# Side-chain substitutions in a nanobody against an endospore appendage protein

The nanobody covered a patch of β-strands and adjoining loops on an endospore appendages core domain-containing protein from Bacillaceae. This surface mixed aromatic and aliphatic side chains with small polar and acidic ones. All structures, and all gains, losses and unchanged outcomes, were estimated by computation rather than measured.

Target sequence: MASCSDCFDCFNTDTTVSCDFVKDKVCVGWSMPQGVNQDIYVTSGVNVFSSGFVAYDSGAAEFISVTFYNDGTQVGTPLIVYAGGSVSFTATNFTRIEVTVPDSEEGDISSGLVCLTPRYQVNCDAV

Starting nanobody: QVQLQESGGGLVQAGGSLRLSCAASGNTSGLDLMGWYRQAPGKEREFVAAINTDGEIVYADSVKGRFTISRDNAKNTVYLQMNSLKPEDTAVYYCASINDKYWGQGTQVTVSS

The two are predicted to dock like this:
Amino acid sequence: MASCSDCFDCFNTDTTVSCDFVKDKVCVGWSMPQGVNQDIYVTSGVNVFSSGFVAYDSGAAEFISVTFYNDGTQVGTPLIVYAGGSVSFTATNFTRIEVTVPDSEEGDISSGLVCLTPRYQVNCDAV
Amino acid sequence: QVQLQESGGGLVQAGGSLRLSCAASGNTSGLDLMGWYRQAPGKEREFVAAINTDGEIVYADSVKGRFTISRDNAKNTVYLQMNSLKPEDTAVYYCASINDKYWGQGTQVTVSS
Repeated sequence: MASCSDCFDCFNTDTTVSCDFVKDKVCVGWSMPQGVNQDIYVTSGVNVFSSGFVAYDSGAAEFISVTFYNDGTQVGTPLIVYAGGSVSFTATNFTRIEVTVPDSEEGDISSGLVCLTPRYQVNCDAV
Repeated sequence: QVQLQESGGGLVQAGGSLRLSCAASGNTSGLDLMGWYRQAPGKEREFVAAINTDGEIVYADSVKGRFTISRDNAKNTVYLQMNSLKPEDTAVYYCASINDKYWGQGTQVTVSS
């Protein structure tokens, strides 16, 4: 019966599935006029989950609104970030982040920072 | 395709109170962040208060402690309770869907001394 103990490796099925996650770190300044909605983070072809923060550093608007979308579908409720403050988040299943600067003073520019650590799955192959 | 209808404006003496209502109709599924702005004659429109569907609230400093915003999600209605009114609160008050940029027609609030 010599074959069966050594053959347990021979019966190993290659049904193991391995999935890798890409981990990124993104920090970028954002700047936009009052009354404008603008994407500050966009993916192409992937859904991500991420922790991060949005900071509102300068502007006349008393707050900004931060909305996560999966394509055209809003994910969760918008975050409210007061002027001079920041809000951290953990969000899943989104493809873009949009900042809304409410109407304020004519000609005003709002600006700040966004940092996040997006995670997204790449290929799952049987090996 | 959203309509916002304000009500509850009027004339009140200083120190008095008014309650504004804003009823939303049409496709209300995207009305998360709702709020109030006001515009006095000869001035730019200014932010007053906002509330989201989770009940998170923002007030302008000029009204904090005197005004209270609330909402009834089942009725798609946002309220602004205005107490301790001052003559400088005299303005047209506008309801807004802030992220989607829908605006109501406005309701006049006049505070006499």

Numbering is sequential along each chain, not by an antibody scheme, and residues belong to the nanobody unless assigned to the target. At the outset, Leu33, Phe47, Val58 and Ile98 gathered around target Phe63, while framework Arg45 formed a salt bridge with target Asp103.

## 1. Asp32→Arg

Asp32→Arg in CDR1 ranked worse than the starting design, which remained the current lead. The aspartate had hydrogen-bonded to target Gln74 and rested against target Pro78. The variant could not be placed reliably, so a poor fit of the long, positive side chain was only an inference.

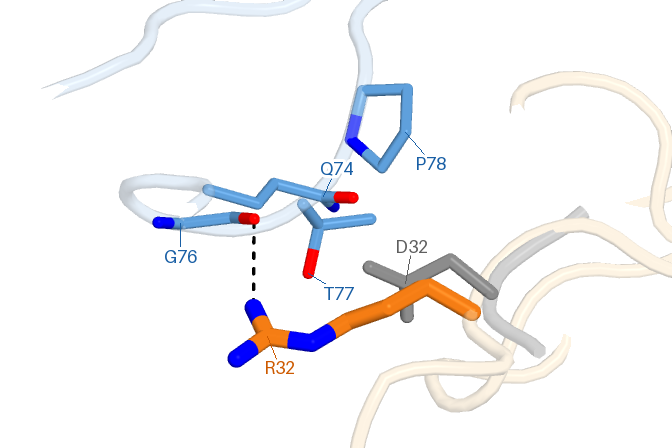
Asp32→Arg, with the old side chain in gray, the new in orange, and target Gln74, Thr77 and Pro78 in blue. The close-ups each come from a single predicted structure, whose polar contacts are dashed; a bond that most other predictions lack is treated as absent in the text.

## 2. Asp100→Pro

Asp100→Pro in CDR3 was predicted to boost binding and was carried forward. Neither residue touched the target consistently, but neighboring Asn99 exchanged its hydrogen bonds with target Asn37 and Ser65 for bonds with target Glu98 and Thr100. Asp32 also lost its bond to target Gln74. Proline restricts the backbone and may have helped indirectly by shaping the loop.

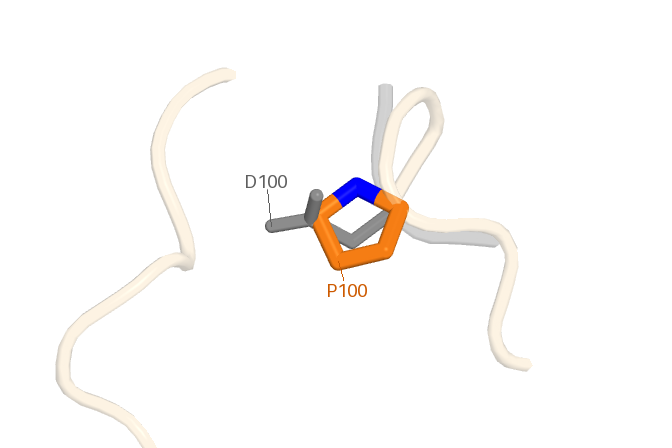
Asp100→Pro, with no target residue near enough to draw.

## 3. Asn52→Leu

With Asn52→Leu in CDR2, the variant ranked far better and became the current lead. Asparagine had only grazed target Thr77, Pro78 and Ile80, whereas leucine settled against the latter two. Matching these nonpolar residues with a nonpolar side chain of similar size to asparagine probably explained the gain. Asp32 also regained its bond to target Gln74, while Asp54 loosened from target Thr77.

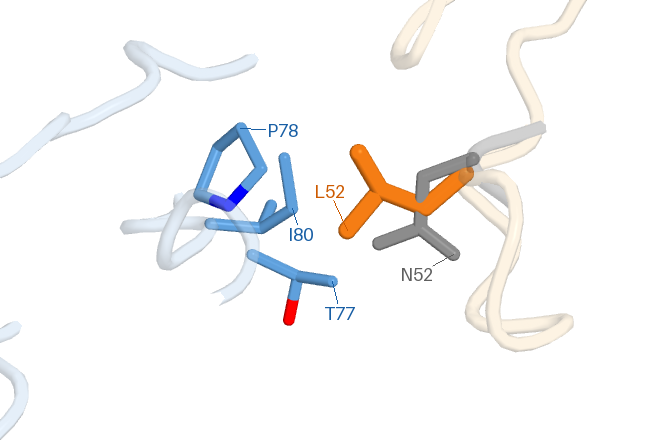
Asn52→Leu beside target Thr77, Pro78 and Ile80.

## 4. Glu56→Trp

Glu56→Trp in CDR2 left predicted binding about the same and was not kept. Glutamate had leaned on target Ile80; tryptophan did too, also reaching target Phe63 and Tyr82 and hydrogen-bonding to the latter. Losses elsewhere may have cancelled this benefit: Leu33 left target Ile80, and both the Ile57 backbone bond and the Val58 contact with target Tyr82 disappeared.

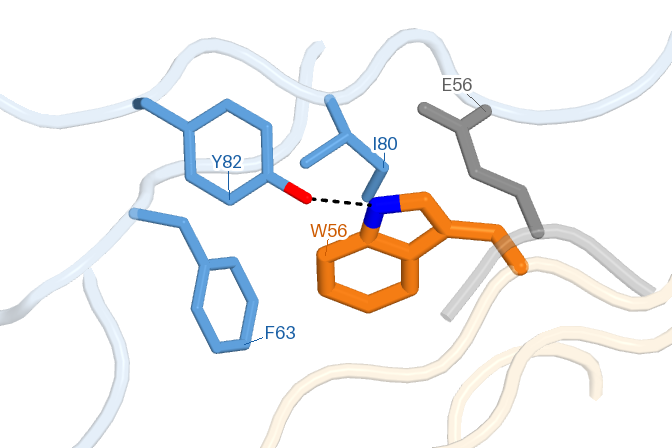
Glu56→Trp with target Phe63, Ile80 and Tyr82.

## 5. Lys101→Arg

Lys101→Arg in CDR3 was predicted to diminish binding sharply. In the current lead, lysine lay against target Gly35, hydrogen-bonded to its backbone and formed a salt bridge with target Asp103. Arginine preserved the charge but yielded no dependable pose, suggesting that the site suited lysine's compact amine better than a broad guanidinium group.

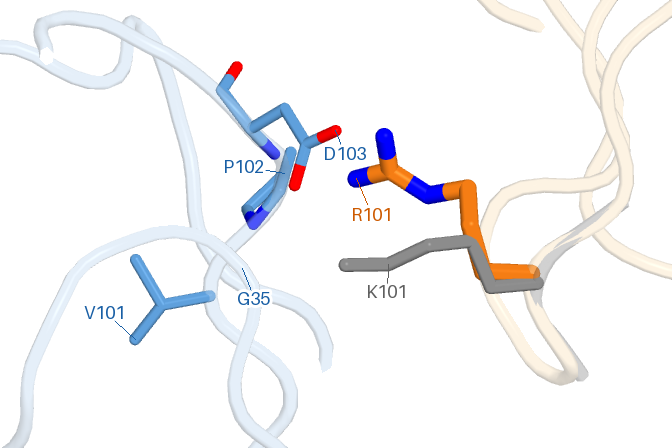
Lys101→Arg overlaid on the current lead's pose, near target Gly35, Pro102 and Asp103.

## 6. Leu33→Glu/Asn99→Asp

The Leu33→Glu/Asn99→Asp variant was far less likely to bind, by the model, and its placement was uncertain. Leu33 had contacted target Phe63 and Ile80, and Asn99 had hydrogen-bonded to target Glu98 and Thr100. Burying a charge at position 33 or placing an acid beside target Glu98 could each have been costly, but the two effects were not separated.

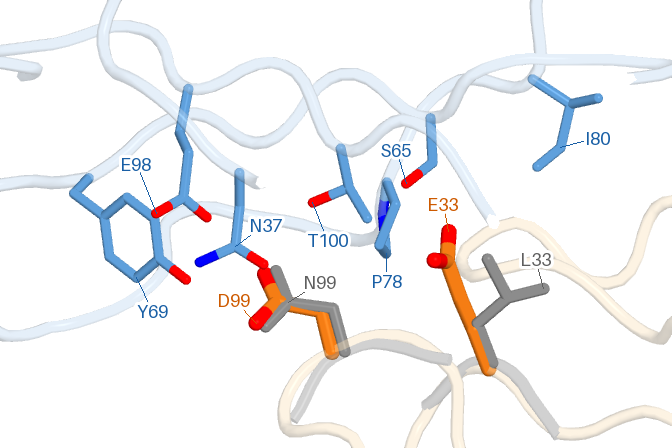
Leu33→Glu/Asn99→Asp superimposed on the current lead's pose, with target Pro78, Ile80, Glu98 and Thr100.

## 7. Leu33→Val

Leu33→Val in CDR1 ranked far worse than the current lead and gave no convincing complex. Valine is hydrophobic too, but shorter and branched nearer the backbone, so it may have failed to reach target Phe63 and Ile80 as leucine had.

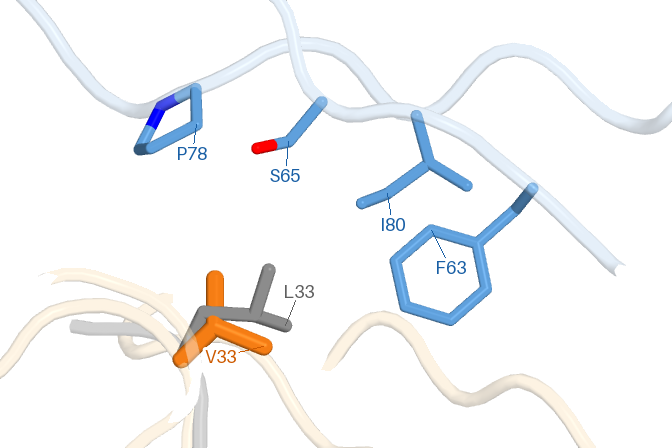
Leu33→Val laid onto the current lead's pose, near target Phe63 and Ile80.

## 8. Ser29→Phe/Ile57→Thr

Ser29→Phe/Ile57→Thr had a neutral effect on ranking and was not retained. Position 29 made no lasting target contact with either side chain. Position 57 kept its backbone hydrogen bond to target Tyr82, an interaction that presumably depended little on the side chain.

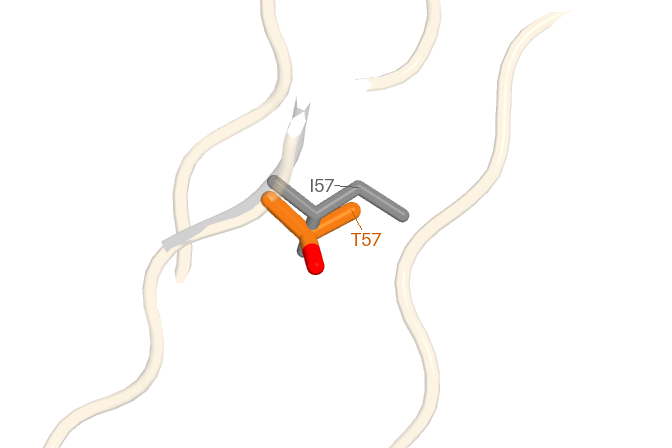
Ile57→Thr, with no target residue close enough to show.

## 9. Asp54→Gly

Predicted binding was essentially unchanged by Asp54→Gly in CDR2, and the current lead stood. Aspartate had merely brushed target Thr77 and glycine made no persistent contact, so there was apparently little to lose.

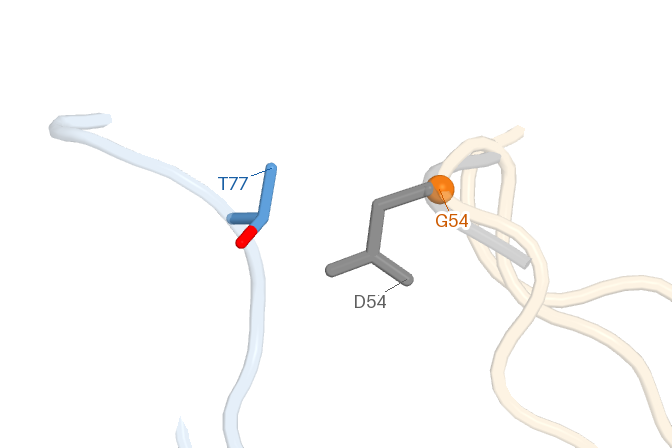
Asp54→Gly near target Thr77.

## 10. Leu52→Tyr

Leu52→Tyr made binding much less likely, by the model. Leucine had fitted against target Pro78 and Ile80, whereas the tyrosine variant had no trustworthy pose. The large, rigid ring may have exceeded the available space.

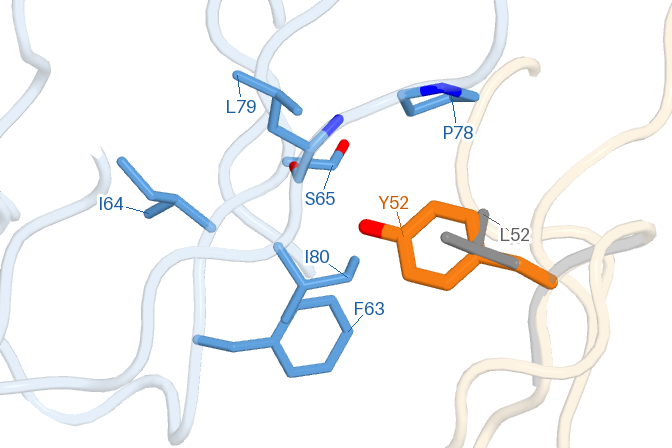
Leu52→Tyr overlaid on the current lead's pose, among target Phe63, Ser65, Pro78 and Ile80.

## 11. Leu33→Pro

Leu33→Pro was predicted to diminish binding greatly, and the complex was poorly defined. Proline could have distorted CDR1 and, like valine, probably lacked leucine's reach toward target Phe63 and Ile80.

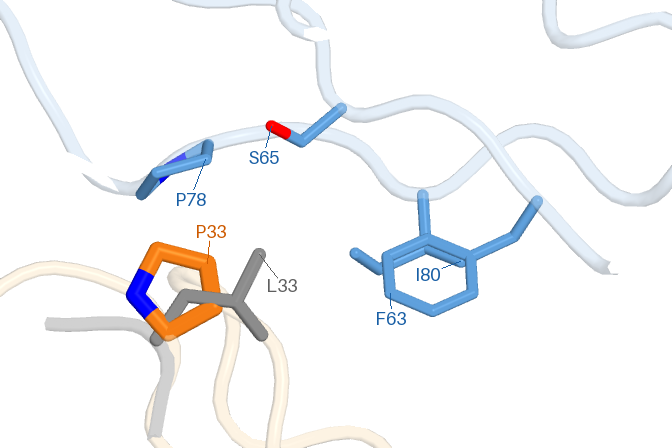
Leu33→Pro superimposed on the current lead's pose, beside target Phe63 and Ile80.

## 12. Asn99→Val

The Asn99→Val variant ranked far worse and could not be positioned with confidence. Valine's side chain cannot form the hydrogen bonds that asparagine had made with target Glu98 and Thr100. This polar site therefore seemed to favor an amide able to donate hydrogen bonds, a reading also compatible with variant 6.

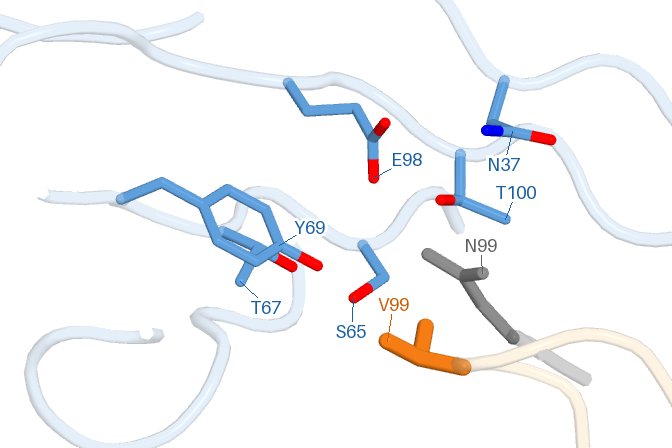
Asn99→Val with target Asn37, Ser65, Glu98 and Thr100.

## 13. Lys101→Gly

Lys101→Gly left the nanobody far less likely to bind, by the model, with no reliable pose. It removed the side chain that had linked target Gly35 and Asp103. Together with the arginine result, this suggested that lysine's particular shape mattered alongside its charge.

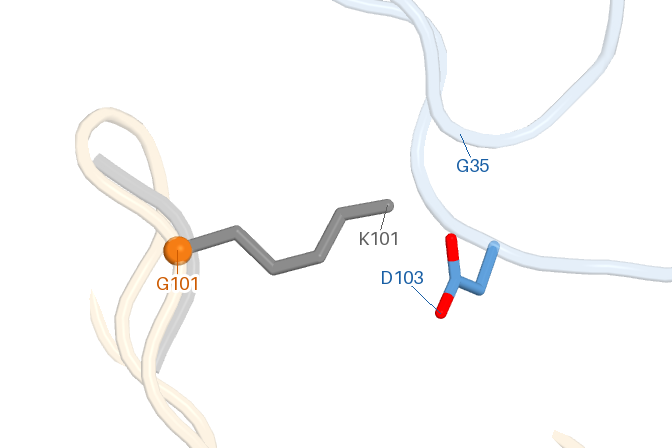
Lys101→Gly laid onto the current lead's pose, with target Gly35 and Asp103.

## 14. Ala50→Ile

A large drop in predicted binding followed Ala50→Ile in CDR2. The alanine methyl group had sat against target Phe63. The variant's geometry was uncertain, but isoleucine plausibly crowded a ring already surrounded by nanobody side chains.

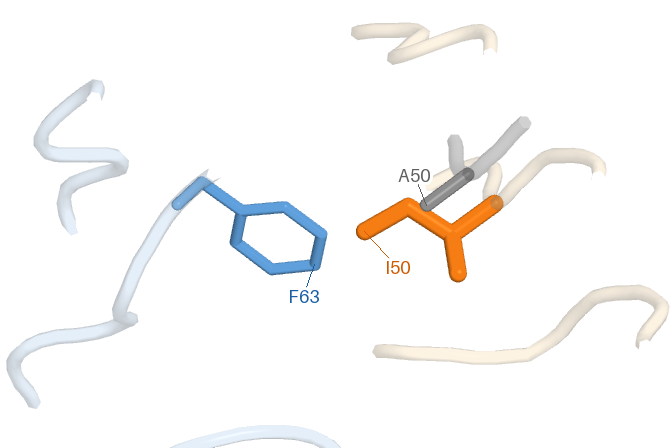
Ala50→Ile beside target Phe63.

## 15. Leu52→Phe/Ile57→Leu

Leu52→Phe/Ile57→Leu ranked far worse and produced no credible pose. Leu52 had covered target Pro78 and Ile80, while Ile57 had bonded to target Tyr82 through the backbone. Because position 52 had fared badly with tyrosine and position 57 had tolerated threonine, the new ring was the likelier cause, although neither substitution was tested alone.

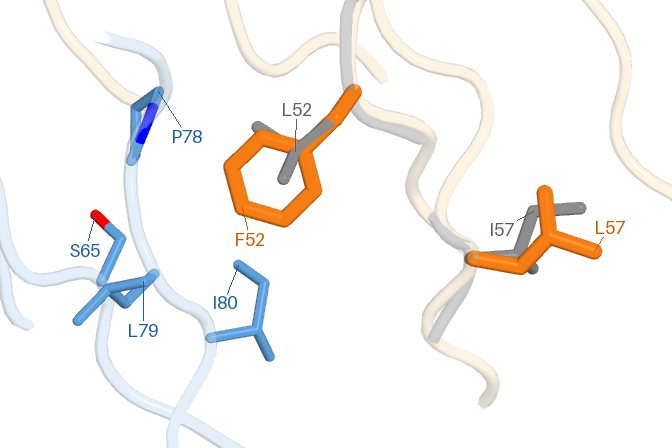
Leu52→Phe/Ile57→Leu overlaid on the current lead's pose, near target Ser65, Pro78 and Ile80.

## 16. Asp32→Tyr/Asp54→Gln

Asp32→Tyr/Asp54→Gln was predicted to boost binding, and both substitutions were kept. Tyr32 retained the contact with target Pro78, traded the hydrogen bond to target Gln74 for one to target Ser65, and reached target Thr67. Gln54 rested on target Thr77, which aspartate had scarcely met. Elsewhere, Asn99 gained contact with target Asn37 and Leu33 lost contact with target Ile80. The longer, neutral side chains may have covered this surface better, but neither could be credited individually.

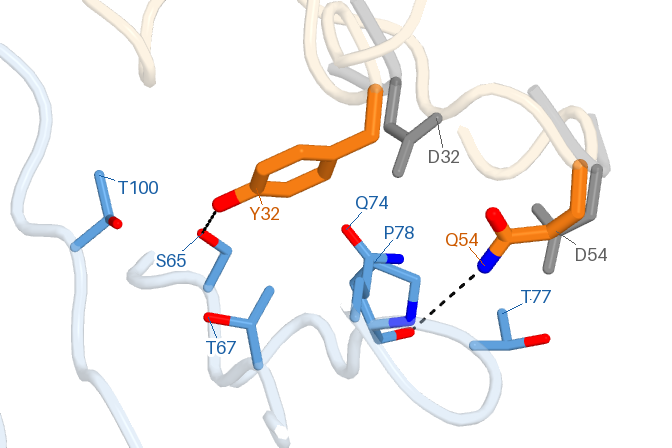
Asp32→Tyr/Asp54→Gln with target Ser65, Thr67, Gln74, Thr77 and Pro78.

## What the predictions favored

The best design carried Asp32→Tyr/Asn52→Leu/Asp54→Gln/Asp100→Pro. It ranked far better than the start, and its interface was predicted with confidence.

Final nanobody: QVQLQESGGGLVQAGGSLRLSCAASGNTSGLYLMGWYRQAPGKEREFVAAILTQGEIVYADSVKGRFTISRDNAKNTVYLQMNSLKPEDTAVYYCASINPKYWGQGTQVTVSS

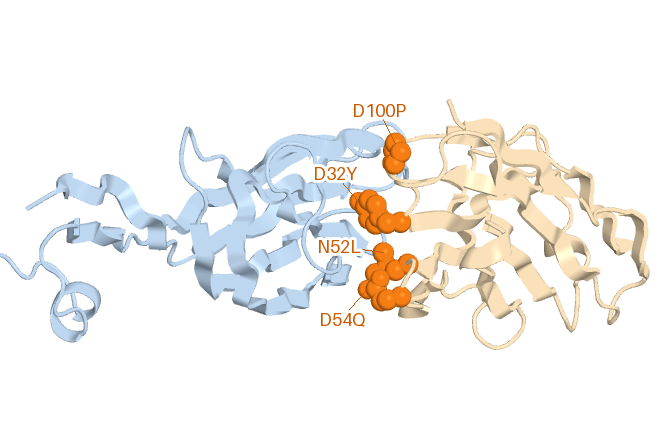
The whole final complex, with the target in pale blue, the nanobody in pale orange and the substituted side chains as orange spheres.

The predictions favored a closely fitted hydrophobic center: Leu33, Phe47, a small Ala50 and Val58 around target Phe63, with Leu52 on target Pro78 and Ile80. Beside it, they favored an amide at position 99 for target Glu98 and Thr100, and lysine at 101 for target Gly35 and Asp103. Framework Tyr37, Arg45 and Trp103 also engaged that target aspartate, although they were never varied. Proline was preferred at 100, as were Tyr32 and Gln54 taken together.

The substitutions tried at 29, 56 and 57 brought no evident advantage. The predictions argued against added bulk at 50, aromatic rings at 52, shorter side chains at 33, arginine at 32, loss of hydrogen bonding at 99, and even a charge-preserving replacement of Lys101.